The target was a DUF5615 domain-containing protein from Phyllobacteriaceae.

Target sequence: MRYLVDECLGHSIVRNLREAGHDVKWVGESSGGIPDEMVLAWSVDENRILLTQDFDFGELIFGRGYHAIGVVIIQIADFSGSWEEIAAATMKRLADLQQGFAGHLTVFGRDRVKSRSLPAL

Starting nanobody, numbered sequentially along the chain: QVQLQESGGGLVQAGGSLRLSCAASGSTSSIVASGWYRQAPGKEREFVAAIMRSGLTLYADSVKGRFTISRDNAKNTVYLQMNSLKPEDTAVYYCAVLADGGRWYMYWGQGTQVTVSS

Computed backbone of the complex, before any changes:
């Protein structure tokens, strides 16, 4: 998969995605904050699924009409355990769900998933 | 490093037009996105428009159909054509670019004032 990972997701998620063979760009490798509109536009321009914890991306898309390839909001606080246990559980959920990411806003935590079709371009 | 210089702001009557320019210098080959934000007194900075390296454009709903973003790659310059201006368009307009130089950098211009009188 081709991903753009928002700054709020940790280095551990990014590393595990890259080790699994995904093409990952990470906002956290920036020297300063990048506005959400630019993050979203960048994900579209490079044909990447956006991974984030920030529900504000949902409002940009559905409330303000911005475009996306696919957006995944991960509720990391839903997970428990060591760092490594959280990363492993997150990676398993991503692998199980990833075929449904394109064209959708997907919100998942430990036990739940919700998906909503993105507005037509 | 990327440096940005906005120009083209000014005073215009409602219904009029202005064209803003943003000239980029320095490591301009690393620019992946360029855009405009604006900030009215007492309000938060808000998104106006962006143009991607691919040529894909995005607009805020409040300006769609009235504003057009464009780019001249030979001049490393991004333009914002603003038509059918309204008093609520009054703001300082900031050029912004996202650059990929191995690390991600967001650069901002110093802003240009646009004032639309009724």

All structures and binding outcomes here were predicted by computation rather than measured.

The first trial made A50I in the binder's CDR2, where the alanine had no consistent contact with the target. Predicted binding was greatly improved. I50 packed against the target's E37, M38 and A41, although the binder's D100 lost its salt bridge to target K25. The larger hydrophobic side chain probably filled a space over this helix that alanine could not reach. A50I became the baseline, the design to beat.

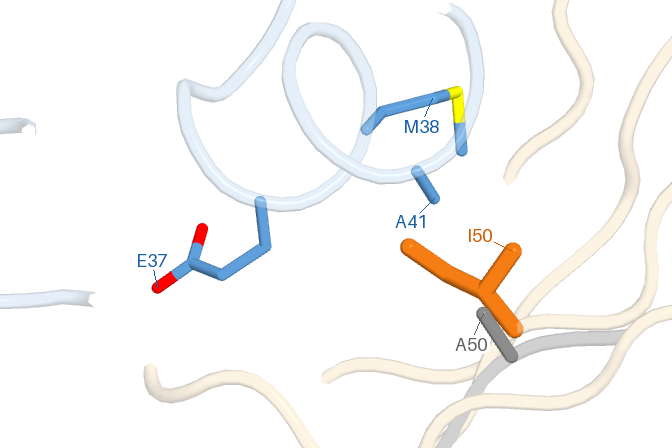
A50I beside target E37, M38 and A41, with the old side chain gray, the new one orange and target residues blue. Each close-up shows one of several predicted models, with close polar atoms joined by dashes; some don't hold up in repeat predictions, and the text doesn't count them.

Trial 2 made R103F in CDR3, replacing an arginine that rested on target E29. The variant was predicted to keep roughly the baseline's affinity. F103 lay against target E29 and S30, and the binder's D100 regained its salt bridge, but these additions apparently counted for little. The mutation was not kept.

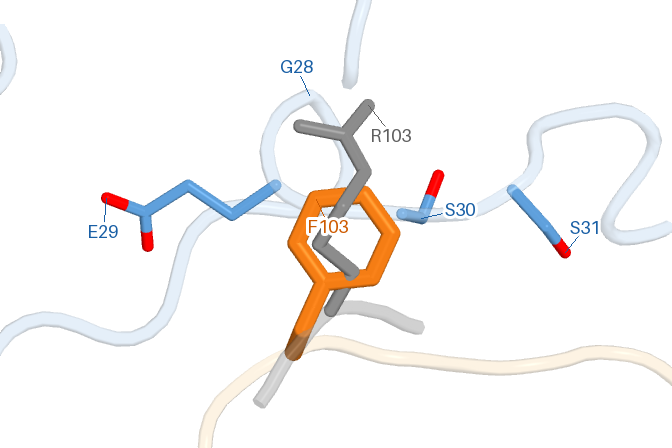
R103F beside target G28, E29, S30 and S31.

Trial 3 made L56Y+W104Y. In CDR2, L56 touched target V44 and D45. In CDR3, W104 packed against target K25, E29, S30 and W42 and hydrogen-bonded to the backbone of W26, E29 and S31. According to the prediction, the variant bound better than the baseline. Y56 covered target A41 and V44, while Y104 kept the tryptophan's contacts except those with K25 and W26. A ring at 56 may have suited that nonpolar stretch of helix, though neither mutation was tested alone. Both joined the baseline.

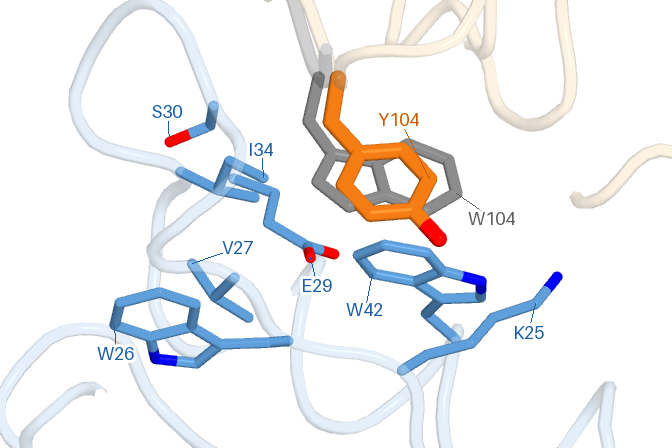
W104Y among target residues including K25, W26, E29, S30 and W42.

Trial 4 made Y104R. The tyrosine lay against target E29, S30 and W42 and shared backbone hydrogen bonds with E29 and S31. The modelled interface was about as good as the baseline's. R104 only grazed target S31, but the binder's V32 reached target W42, and its Y37 and D100 regained their bonds to target E37 and K25. These gains may have offset the missing ring. The baseline stood.

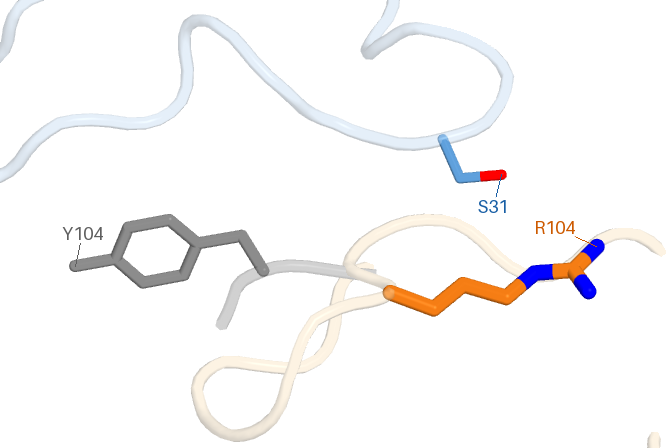
Y104R near target S31, with the old binder overlaid on the new pose.

Trial 5 made S54N+R103N. S54, in CDR2, hydrogen-bonded to target D45, while R103 by now only brushed target E29 and S30. With both mutations in place, the binder was predicted to bind more loosely. N103 bonded to the backbone of target E29, but N54 found no lasting partner. Losing the serine's bond to the carboxylate was a plausible cause, though not an isolated one. Neither mutation was kept.

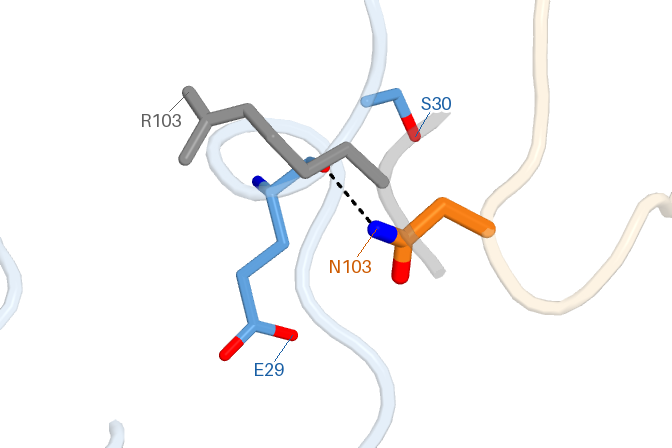
R103N beside target E29 and S30.

Trial 6 made L58V+R103F, changing a CDR2 leucine that touched target Y66 and the arginine that skimmed target E29 and S30. This pair improved predicted binding. V58 still met Y66, F103 spread across target E29, S30 and S31, and the binder's Y37 and M106 gained hydrogen bonds to target E37 and S31. Since R103F alone had been neutral on an earlier baseline, the gain may have needed the smaller valine or the intervening mutations. The pair was carried forward.

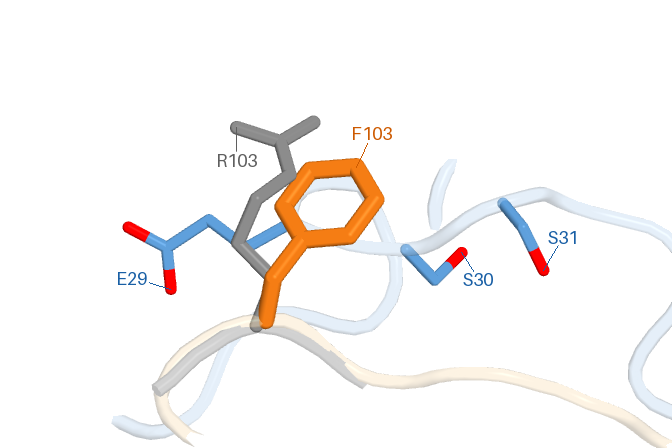
R103F beside target E29, S30 and S31.

Trial 7 made I50R+Y104F. I50 sat against target E37, M38 and A41, and Y104 against the target's E29 to S31 loop and W42. Predicted binding was severely impaired. The binder could not be placed reliably, so no new contacts could be read. The likelier culprit was arginine, a long, charged side chain in a space that had suited isoleucine. The pair was discarded.

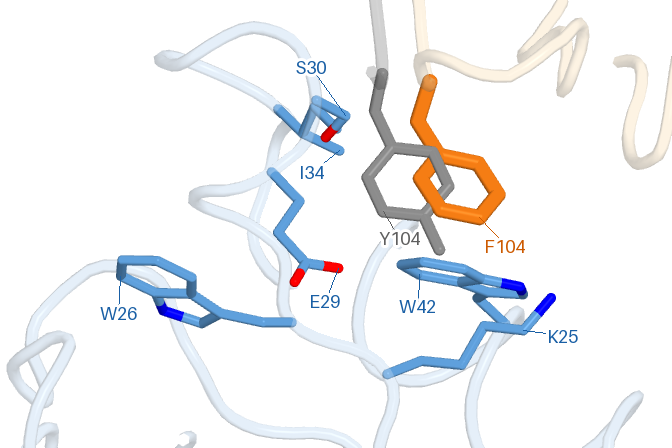
Y104F among target residues including E29, S30 and W42.

Trial 8 made V58T+F103S, where V58 touched target Y66 and F103 covered target E29 to S31. The variant was predicted to lose affinity. T58 made only glancing contact with target A41 and Y66, S103 bonded to the backbone of target E29, and the binder's M106 lost its bond to target S31. Two small polar side chains apparently could not replace the lost packing, and the baseline stayed.

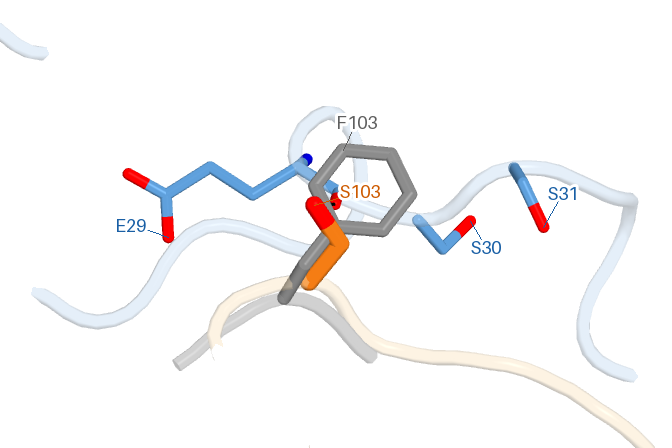
F103S beside target E29, S30 and S31.

Trial 9 made S54K+Y104H, replacing the serine bonded to target D45 and the tyrosine lying on target E29, S30 and W42. According to the prediction, this variant bound worse than the baseline. H104 hydrogen-bonded to target W42 and E46, but K54 scarcely reached the target, and the binder's I50 lost contact with target E37 and A41. The binder's D100 also came near target E46. Poorer helix packing and repulsion between these acids may both have contributed. Neither mutation was retained.

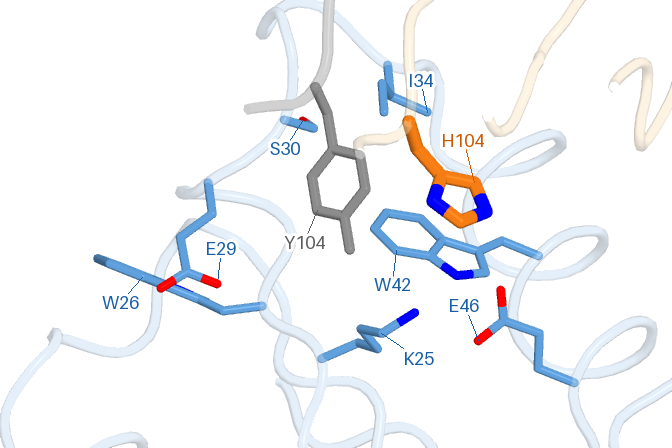
Y104H among target residues including E29, S30, W42 and E46.

Trial 10 made Y56H+Y105I. Y56 spanned target A41, V44 and D45, and Y105, in CDR3, leaned on target S31. The modelled interface was far worse than the baseline's. H56 held only D45, I105 hardly met S31, and the binder's M106 lost its backbone bond there. Thinner packing at both sites probably explained the drop, in unknown shares. The pair was dropped.

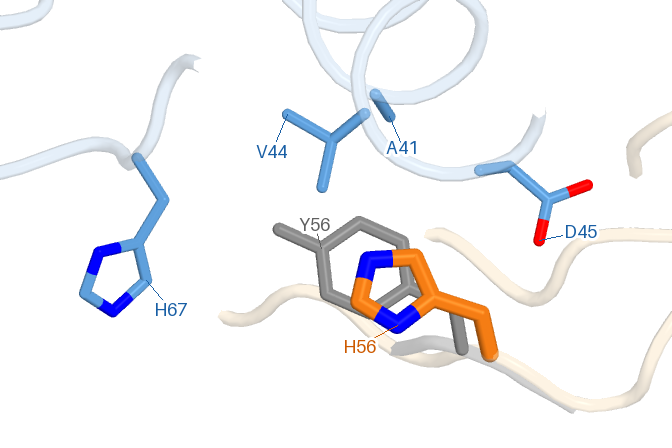
Y56H beside target A41, V44, D45 and H67.

Trial 11 made F103R+Y104W, restoring the starting residues where two rings lay along target E29 to S31, with Y104 also touching target W42. So changed, the binder was expected to bind less tightly. W104 recovered target K25 and W26, and R103 touched target E29 and bonded to the S30 backbone, but the binder's M106 lost its bond to target S31. The tryptophan's wider reach perhaps failed to make up for a poorer fit around S31. The baseline was unchanged.

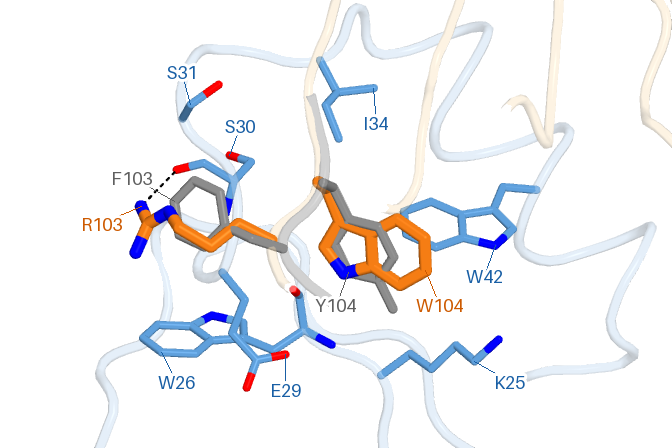
F103R+Y104W among target residues including K25, W26, E29, S30, S31 and W42.

Trial 12 made Y104F alone, removing the hydroxyl from the ring that touched target E29, S30 and W42. This left predicted binding about the same. F104 kept both backbone hydrogen bonds and packed against target K25, S30 and W42. The hydroxyl thus seemed dispensable, which pointed to I50R as the trouble in trial 7. Tyrosine stayed.

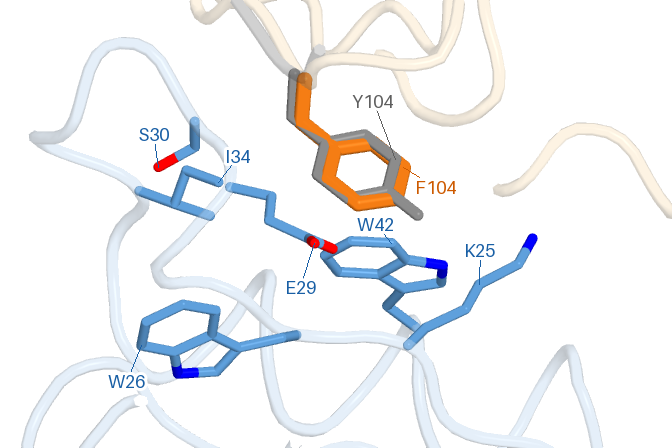
Y104F among target residues including K25, E29, S30 and W42.

Trial 13 made Y59D+Y105F. Y59, in CDR2, only grazed target Y66, and Y105 rested on target S31. Predicted binding was essentially preserved. D59 remained at the margin and F105 kept the S31 contact, suggesting that position 59 mattered little and that 105 needed no hydroxyl. Neither was carried forward.

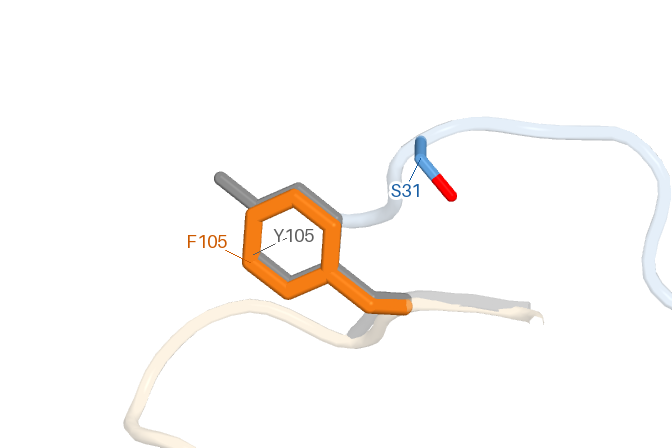
Y105F beside target S31.

Trial 14 made I50A+V58L, reverting the residues that touched target E37, M38 and A41 and target Y66, respectively. The variant was expected to lose affinity. L58 still reached Y66, but A50 had no stable contact, and the binder's M52, Y56 and L98 each lost some packing on the helix. Together with trial 1, this suggested that the space at 50 had reopened, although leucine may have added to the loss. The baseline held.

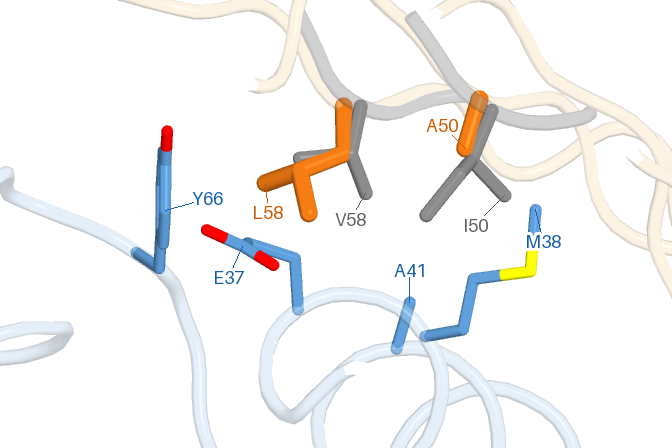
I50A+V58L beside target E37, M38, A41 and Y66.

Trial 15 made S54Y+Y56V, where S54 bonded to target D45 and Y56 covered target A41, V44 and D45. According to the prediction, the variant bound much like the baseline. Y54 packed against target D45 and E46, V56 touched V44 and D45, and the binder's backbone at 54, 55 and 56 hydrogen-bonded to D45. These contacts may have stood in for the serine hydroxyl and the ring at 56. The pair was not adopted.

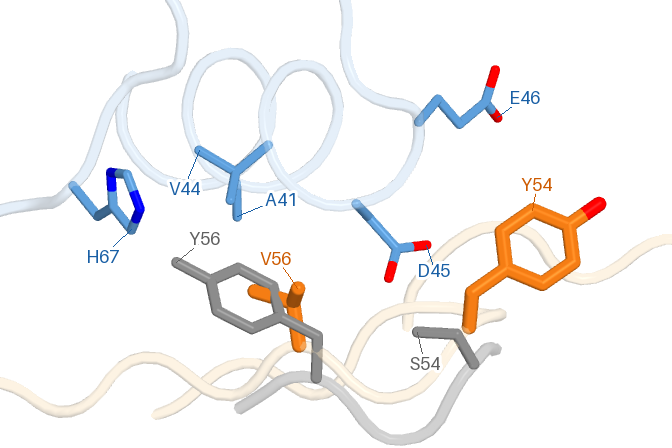
S54Y+Y56V beside target A41, V44, D45, E46 and H67.

Trial 16 made F103Q+Y104G, removing the two rings that together covered target E29 to S31 and W42. The modelled interface was roughly equal to the baseline's. Q103 touched target W26 and G28 and bonded to the E29 backbone, G104 shared a backbone bond with target V27, and the binder's V32 and D100 met target W42. CDR3 apparently had another way to settle on this loop. The baseline remained.

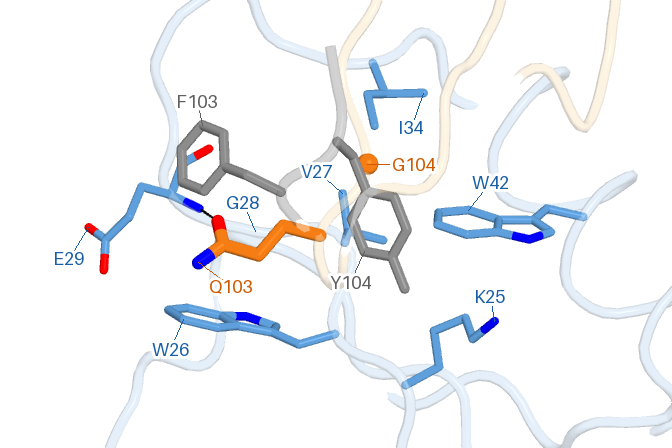
F103Q+Y104G among target residues including W26, V27, G28, E29 and W42.

The best design came from trial 6 and carried A50I+L56Y+L58V+R103F+W104Y. Its interface was modelled with confidence, and it was predicted to bind far better than the starting nanobody.

Final sequence: QVQLQESGGGLVQAGGSLRLSCAASGSTSSIVASGWYRQAPGKEREFVAIIMRSGYTVYADSVKGRFTISRDNAKNTVYLQMNSLKPEDTAVYYCAVLADGGFYYMYWGQGTQVTVSS

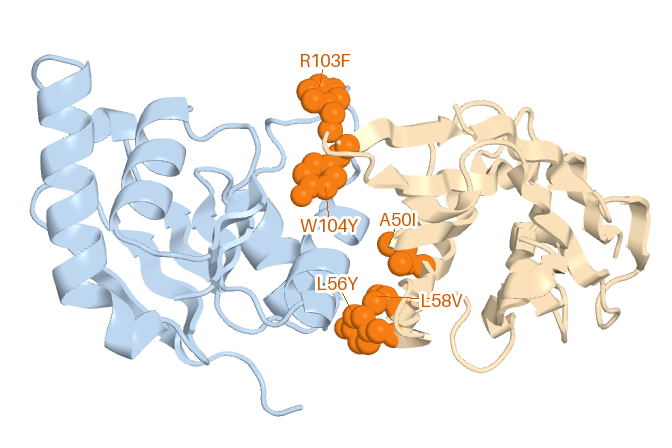
The final complex, with the target pale blue, the binder pale orange and the side chains that differ from the start as orange spheres.

The predictions favored a binder that closely covered the target's helix from E37 to D45. The clearest preference was for a hydrophobic side chain, isoleucine, at binder position 50. Around it, the binder's Y56 packed along the helix, S54 bonded to target D45 and a compact V58 met target Y66, although Y54 with V56 served about as well. The binder's L98 and M106, never mutated, supplied nonpolar contact with target I34 and M38.

Along the target's E29 to S31 loop, the favored design had aromatic rings at binder positions 103 to 105, but 104 was tolerant, accepting phenylalanine, arginine or, beside Q103, glycine. The predictions argued against alanine or arginine at 50. From paired mutations only, they also disfavored asparagine or lysine at 54, small polar residues at 58 and 103, H56 with I105, and R103 with W104. New hydrogen bonds were no dependable substitute for close packing on the helix.